# A nanobody against the enamine deaminase RidA

The target is RidA from Alphaproteobacteria, an enzyme that hydrolyses reactive enamine and imine metabolites. The site is a mostly helical surface with both charged and hydrophobic side chains.

Target sequence: MQIERIAYPPDAKGQTPPYSKLVKTAAGLVFVAGQVGMDEGGQPVPGGIEAETHRMFANLKSALAAAGLGLADVVKATVWLTSADDITTFNSIYHDYFGADLPARACVQSGLMGPFKVEIDVIAAAR

Starting nanobody: EVQLVESGGGLVQAGGSLRLFCAASGFTVSSYSIAWLRQAPGKRREWVATIFRSENTYYADSVKDRFTISRDNAKNTVSLQMNSLKPEDTAIYFCARLRPLGGIYLEDDYDYWGQGTQVTVSS

In silico complex, binder last:
Amino acid sequence: MQIERIAYPPDAKGQTPPYSKLVKTAAGLVFVAGQVGMDEGGQPVPGGIEAETHRMFANLKSALAAAGLGLADVVKATVWLTSADDITTFNSIYHDYFGADLPARACVQSGLMGPFKVEIDVIAAAR
Amino acid sequence: EVQLVESGGGLVQAGGSLRLFCAASGFTVSSYSIAWLRQAPGKRREWVATIFRSENTYYADSVKDRFTISRDNAKNTVSLQMNSLKPEDTAIYFCARLRPLGGIYLEDDYDYWGQGTQVTVSS
């Protein structure tokens, strides 16, 4: 199969977002939609950057698992933080999740489309 | 070879305190992230607290400010100090070792589990 697209399920109103959860290319690169620290209702989890980062990684792992992948398969991460003051806390948690298998990374301060403090997208390598 | 053994459970009145211990063998606790999870009667196992290899700690909202996870590297143990206990804290408490690169919320995030210790909080 050349390209595989995995969709999000419809929300409570029967709507799906206008992007795939995950796209697998024939060459083995896997692109994962941006993940935030949201609960099942789409709201940020309480507890600030610490709580949002832990939930974001849980959501990222869930998205990767749909393609049979895990964090060790991630080769590139792009991170957006709404506040530069959050970088130290974010990096400490980020390092706890990736451990020795650190992807290449861009991390920037930017506004986000919702009331979240952090977002990550990743590219993984399937073999 | 890898084993986790919990102890310190028991019966305690609401408002009381209890300290749980997790003794590890076959690995060094300082080299892994270790968590406590609990299972109340008729419910799914839920995450309670984690101590990461970095010494960072993280707690479920329901226990934050009441429970403290800590590590004693000399004794190769992890402990959970539980204060201001409520009847809702009644459960079997398990210690578990996170997989390398594991998250914290799901049972599949853990590669080794203890047998559990019962904590019962009377009203």

Numbering is sequential along each chain and follows no antibody scheme. The binder's CDR2 loop meets the target around His54 and Asp96, while CDR3 reaches target Lys61 and a hydrophobic patch of Leu71, Ala72 and Phe98. All structures and binding outcomes here are computed, not measured. Each variant is made from the current lead, initially the starting nanobody, and compared with it.

## Threonine in place of Ser54, phenylalanine in place of Tyr58

Binder Ser54 hydrogen-bonds to target Asp96, and binder Tyr58 rests against target Glu50, Ala51 and His54. With threonine and phenylalanine in their respective places, predicted binding appears diminished, and neither edit is kept.

The variant has no reliable pose. The added methyl may disturb the hydrogen bond, or the tyrosine hydroxyl may matter, but the two effects cannot be separated.

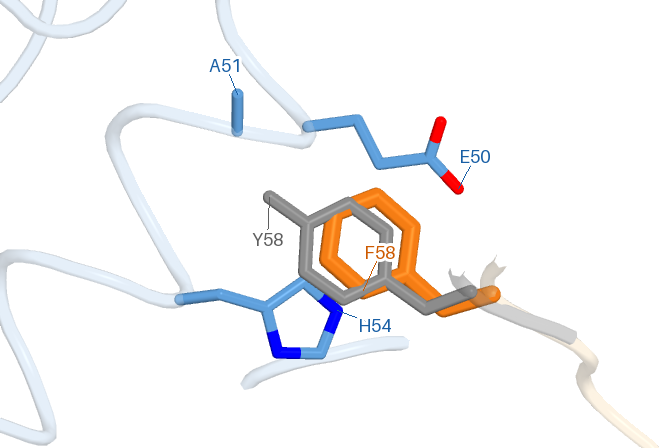
Phenylalanine (orange) in place of binder Tyr58 (gray), with target Glu50, Ala51 and His54 (blue). In every panel, a dashed line is a polar contact in that particular model; a bond that most other predictions lack is treated as absent in the text.

## Glutamine in place of Gly102

Gly102, in CDR3, only grazes target Lys61 and Tyr97. If glutamine is tested here, it should come out behind the current lead, so glycine stays.

The new contacts are uncertain. Glycine fits tight spaces and adopts backbone angles that other residues resist, and the loop may need either property.

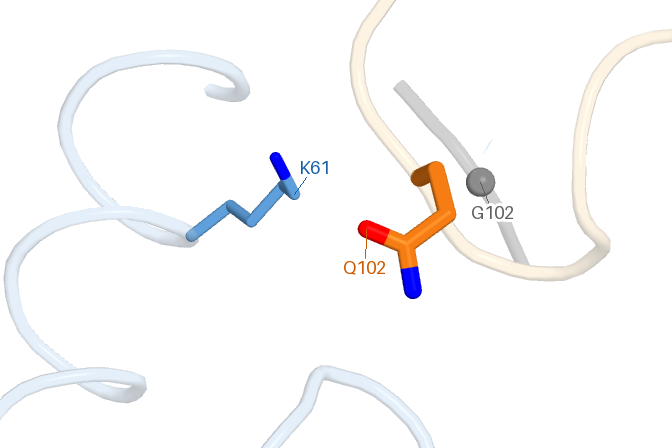
Glutamine in place of binder Gly102, with target Lys61.

## Glutamine in place of Tyr105

Tyr105 of CDR3 lies against target Arg55 and Ala58. Glutamine in its place is predicted to weaken binding and is set aside.

No dependable model of this complex emerges. A flexible polar amide is probably a poor substitute for a flat ring that can cover an arginine side chain and an alanine methyl.

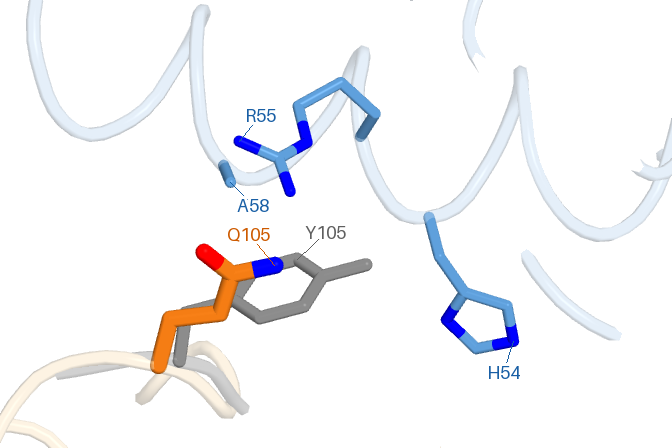
Glutamine in place of binder Tyr105, overlaid on the earlier design's pose, with target His54, Arg55 and Ala58.

## Tryptophan in place of Leu101

Leu101 of CDR3 occupies the target patch of Leu71, Ala72 and Phe98. In the presence of tryptophan, predicted binding appears greatly diminished, and the current lead stands.

The variant cannot be placed with confidence. Although tryptophan is hydrophobic, its fused rings may be too bulky for the space available.

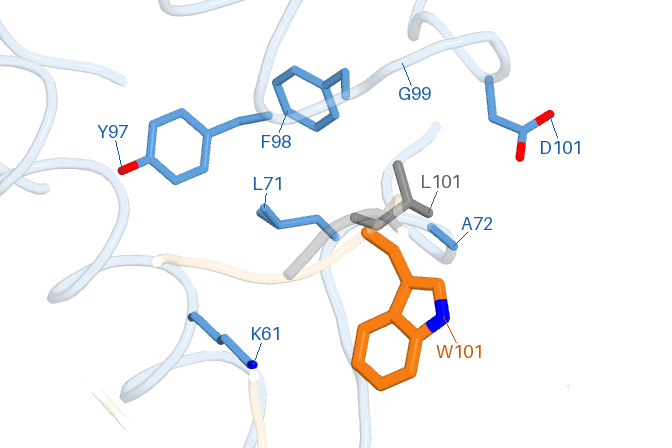
Tryptophan in place of binder Leu101, with target Lys61, Leu71, Ala72, Tyr97, Phe98, Gly99 and Asp101.

## Valine in place of Gly103

Gly103 of CDR3 makes only glancing contact with target Lys61 and Tyr97. A variant with valine here is expected to come out ahead, and it becomes the current lead.

Val103 nestles against target Phe57, Ala58, Lys61 and Tyr97. Elsewhere in the binder, Phe52 gains contact with target Tyr97, Leu106 meets target Lys61, and the Leu101 backbone hydrogen-bonds to that lysine, while Tyr58 loses contact with target Ala51. Valine probably fills a hydrophobic space that glycine leaves empty, and its branched side chain may also steady the loop.

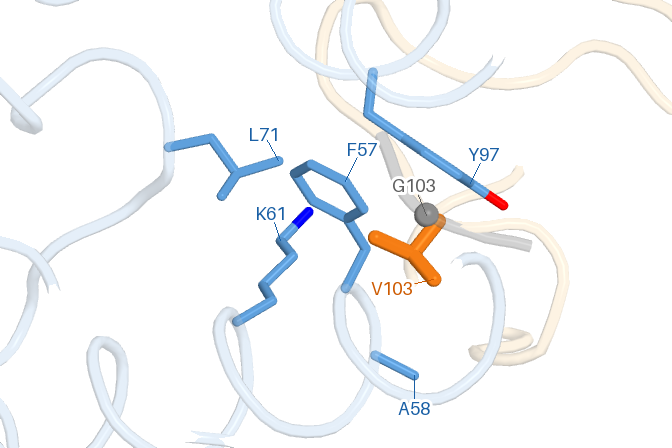
Valine in place of binder Gly103, with target Phe57, Ala58, Lys61, Leu71 and Tyr97.

## Serine in place of Tyr58

Binder Tyr58 now leans on target Glu50 and His54. Serine in its place sharply weakens computed binding and is not kept.

The resulting pose is unreliable. Serine retains a hydroxyl but has neither the reach nor the surface of tyrosine, so lost ring packing is a likely cause.

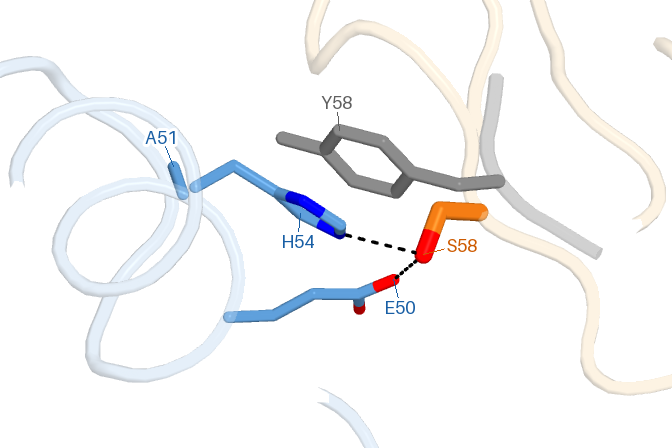
Serine in place of binder Tyr58, with target Glu50, Ala51 and His54.

## Glutamine in place of Gly102, beside Val103

Binder Gly102, now followed by valine, still scarcely contacts target Lys61 and Tyr97. In the presence of glutamine, modelled binding appears greatly diminished, and glycine is retained.

No trustworthy pose results. A loss in both backgrounds suggests that this glycine serves the shape or close approach of the loop, despite touching so little.

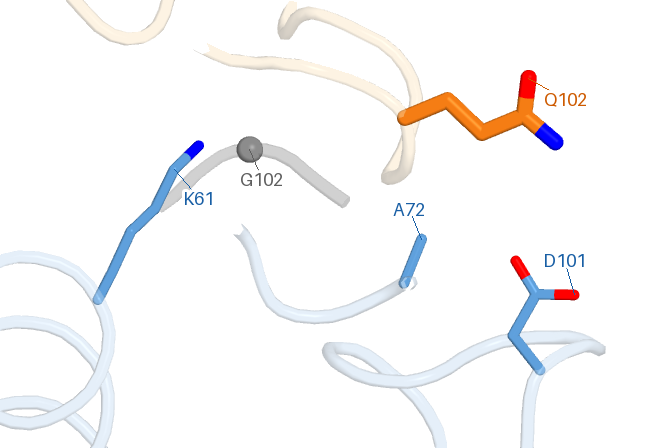
Glutamine in place of binder Gly102, overlaid on the earlier design's pose, with target Lys61, Ala72 and Asp101.

## Lysine in place of Asn56

Asn56 of CDR2 hydrogen-bonds to target Ser92 and Asp96. If lysine is tested here, it should fall far behind the current lead, which is unchanged.

Lysine could in principle pair with the aspartate, but no convincing pose supports this. It is probably too long, and unlike the asparagine amide, its charged tip cannot accept a hydrogen bond.

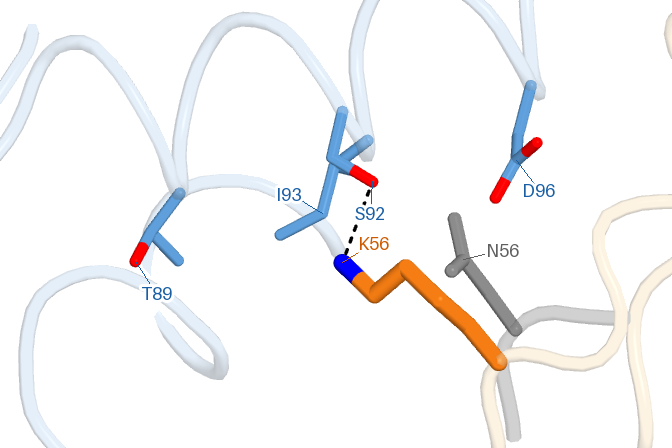
Lysine in place of binder Asn56, with target Thr89, Ser92, Ile93 and Asp96.

## Methionine in place of Ile104

Ile104 of CDR3 presses against target His54. Methionine in its place is predicted to weaken binding severely and is dropped.

Its contacts cannot be assigned. Both residues are hydrophobic and similar in size, so the stiff, branched shape of isoleucine may be what counts.

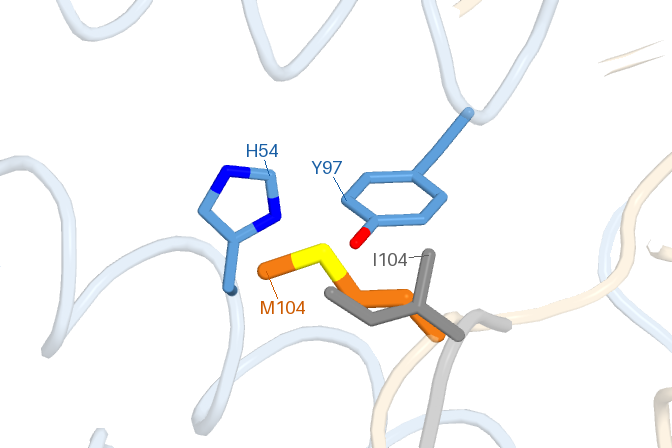
Methionine in place of binder Ile104, with target His54 and Tyr97.

## Proline in place of Leu101

Binder Leu101 covers target Leu71, Ala72 and Phe98, and its backbone hydrogen-bonds to target Lys61. With proline present, predicted binding appears much diminished, so the edit is discarded.

The model offers no settled interface. Proline restricts the backbone and has a shorter reach, so it may both bend CDR3 and leave the patch uncovered.

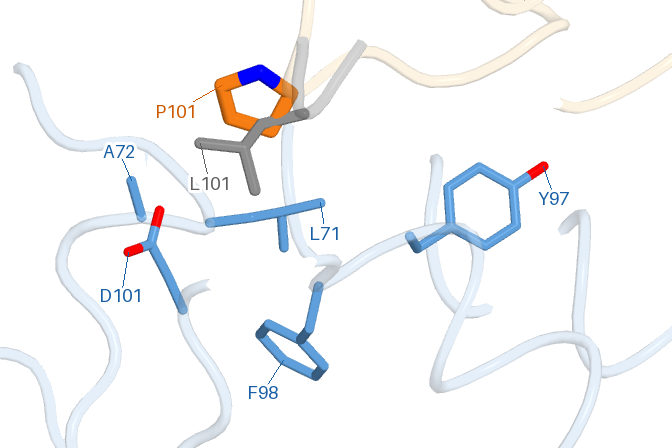
Proline in place of binder Leu101, with target Leu71, Ala72, Tyr97, Phe98 and Asp101.

## Valine in place of Leu106

Leu106 of CDR3 lies against target Lys61. If valine is tested here, it should come out about level with the current lead, and it is not adopted.

Val106 makes no persistent contact with the target, and the backbone hydrogen bond from binder Leu101 to target Lys61 disappears. Neither interaction seems essential.

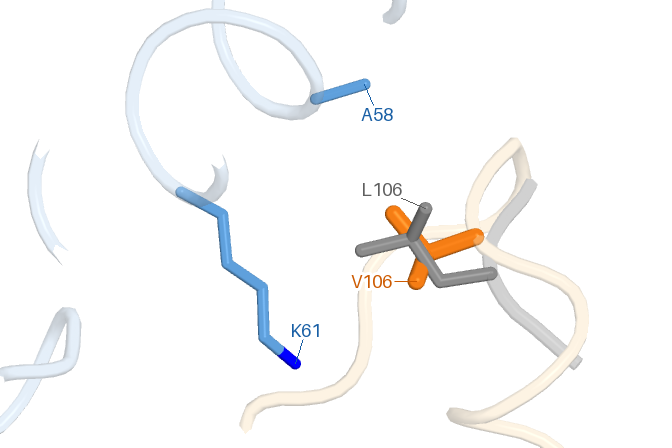
Valine in place of binder Leu106, with target Ala58 and Lys61.

## Glutamate in place of Asp109

Asp109 of CDR3 forms a salt bridge with target Lys61. Glutamate in its place greatly weakens predicted binding, so aspartate stays.

The charge is preserved, yet the pose becomes uncertain. The extra methylene may misplace the carboxylate or disturb the fold of the loop.

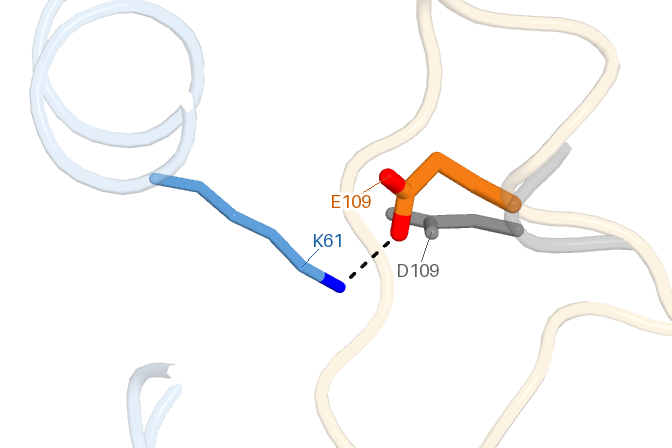
Glutamate in place of binder Asp109, with target Lys61.

## Histidine in place of Asn56

Binder Asn56 links target Ser92 and Asp96 through hydrogen bonds. In the presence of histidine, computed binding appears greatly diminished, and asparagine remains.

No reliable contacts can be read. Histidine can donate and accept hydrogen bonds, but from a bulkier ring. Together with the lysine variant, this suggests a need for the compact geometry of asparagine.

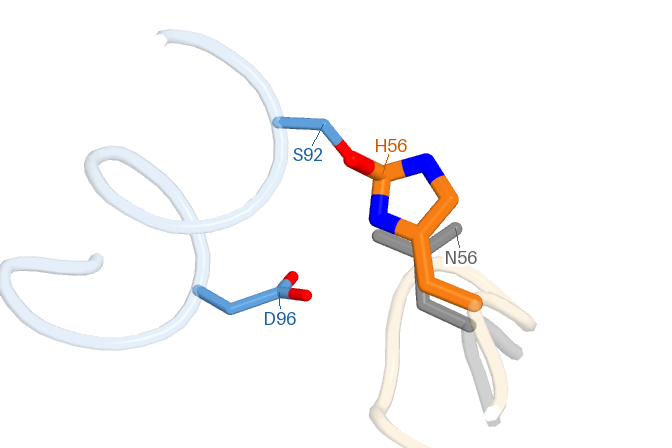
Histidine in place of binder Asn56, with target Ser92 and Asp96.

## Isoleucine in place of Leu106

This edit replaces binder Leu106, which touches target Lys61, with its isomer. If isoleucine is tested, it should come out ahead, and this variant becomes the current lead, with Val103 retained.

Ile106 touches the same lysine, so the contacts do not explain the gain. Branching near the backbone is unlikely to be the whole reason, since valine shares it and brings no predicted benefit.

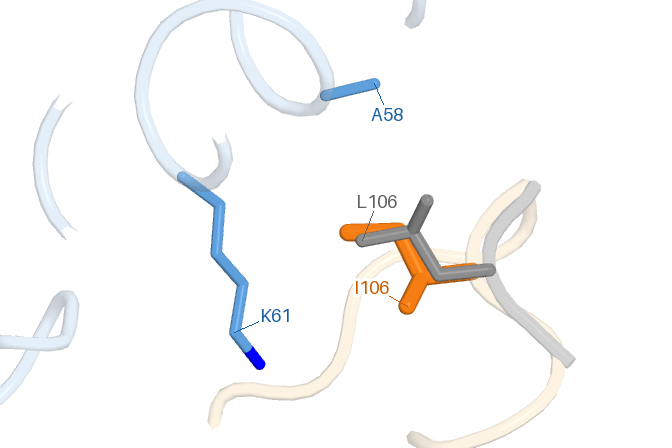
Isoleucine in place of binder Leu106, with target Ala58 and Lys61.

## Phenylalanine in place of Leu101, aspartate in place of Ile106

Binder Leu101 sits on target Leu71, Ala72 and Phe98, while its backbone and binder Ile106 both engage target Lys61. Phenylalanine at 101 and aspartate at 106 together strengthen predicted binding, and both pass into the current lead.

Phe101 covers the same patch and also reaches target Asp101. Binder Asp106 forms a salt bridge with target Lys61. The backbone hydrogen bond to that lysine is lost, as is the contact between binder Phe52 and target Tyr97. A single ring may fill the patch without the bulk of tryptophan, and a carboxylate complements the lysine's charge, but neither edit can be credited alone.

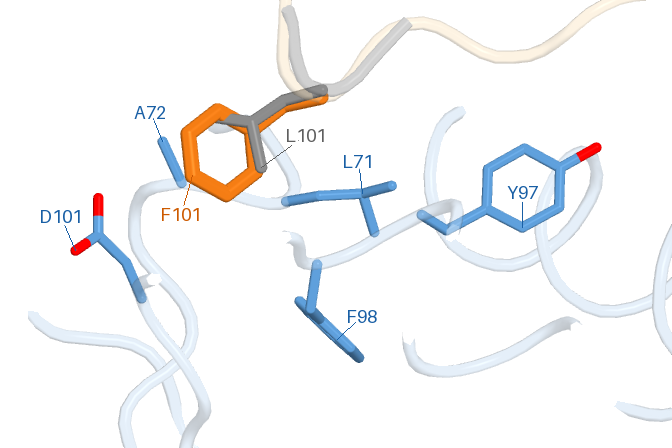
Phenylalanine in place of binder Leu101, with target Leu71, Ala72, Tyr97, Phe98 and Asp101.

## Phenylalanine in place of Tyr105

In the current lead, binder Tyr105 rests on target His54 and Arg55. In the presence of phenylalanine, predicted binding appears essentially unaffected, and tyrosine is kept.

Phe105 makes the same contacts. Given the loss with glutamine, the ring probably does the work and the hydroxyl adds little.

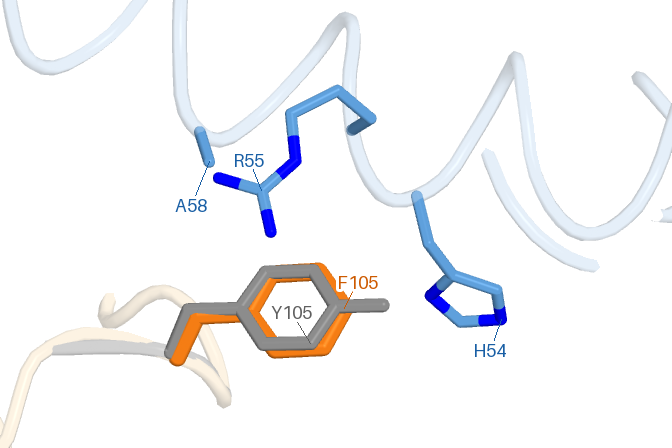
Phenylalanine in place of binder Tyr105, with target His54, Arg55 and Ala58.

## Lysine in place of Phe52

Phe52 of CDR2 lies against target His54 and Asp96. If lysine is tested here, it should come out far behind the current lead, so it is not carried forward.

The variant has no well-defined pose. Any attraction to the aspartate apparently fails to repay the loss of a broad, rigid packing surface.

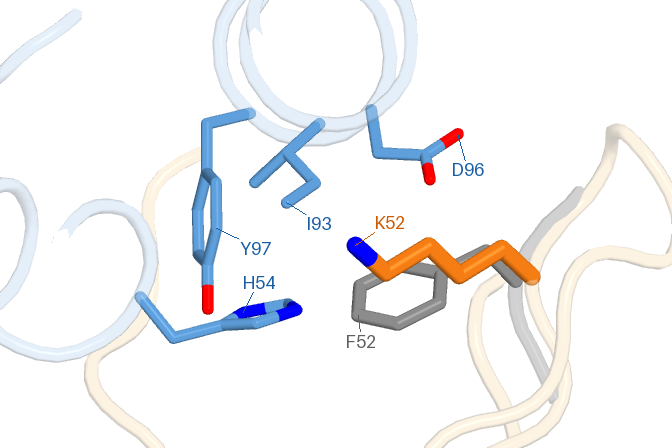
Lysine in place of binder Phe52, overlaid on the earlier design's pose, with target His54, Ile93, Asp96 and Tyr97.

## The resulting design and what the target favors

The best design overall has phenylalanine in place of Leu101, valine in place of Gly103 and aspartate in place of Leu106. It is predicted to bind far better than the starting nanobody, and its interface is modelled with confidence.

Final sequence: EVQLVESGGGLVQAGGSLRLFCAASGFTVSSYSIAWLRQAPGKRREWVATIFRSENTYYADSVKDRFTISRDNAKNTVSLQMNSLKPEDTAIYFCARLRPFGVIYDEDDYDYWGQGTQVTVSS

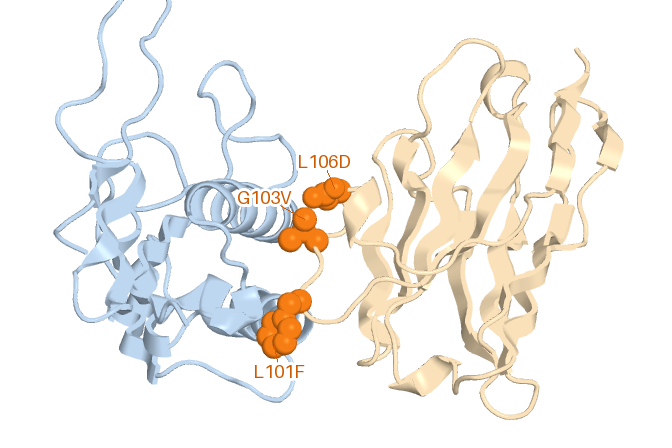
The final complex, with the target pale blue, the binder pale orange and the side chains that differ from the start as orange spheres.

In CDR3, the predictions favor closely fitted hydrophobic side chains. Valine at 103 lies against target Ala58, Lys61 and Tyr97, isoleucine at 104 against target His54, and tyrosine or phenylalanine at 105 over target His54 and Arg55. Phenylalanine at 101, on the target's Leu71, Ala72 and Phe98 patch, is favored in combination with aspartate at 106, which joins binder Asp109 in pairing with target Lys61. Binder position 102 is best left as glycine.

In CDR2, they favor the rings of Phe52 and Tyr58 around target His54, with the small polar Ser54 and Asn56 hydrogen-bonding to target Asp96.

They disfavor trading the binder's rings at 52, 58 or 105 for non-aromatic polar side chains, lysine or histidine at 56, tryptophan or proline at 101, and glutamine at 102. Even methionine at 104 and glutamate at 109 carry large predicted costs, suggesting that this site asks for a particular length and shape as well as matching chemistry.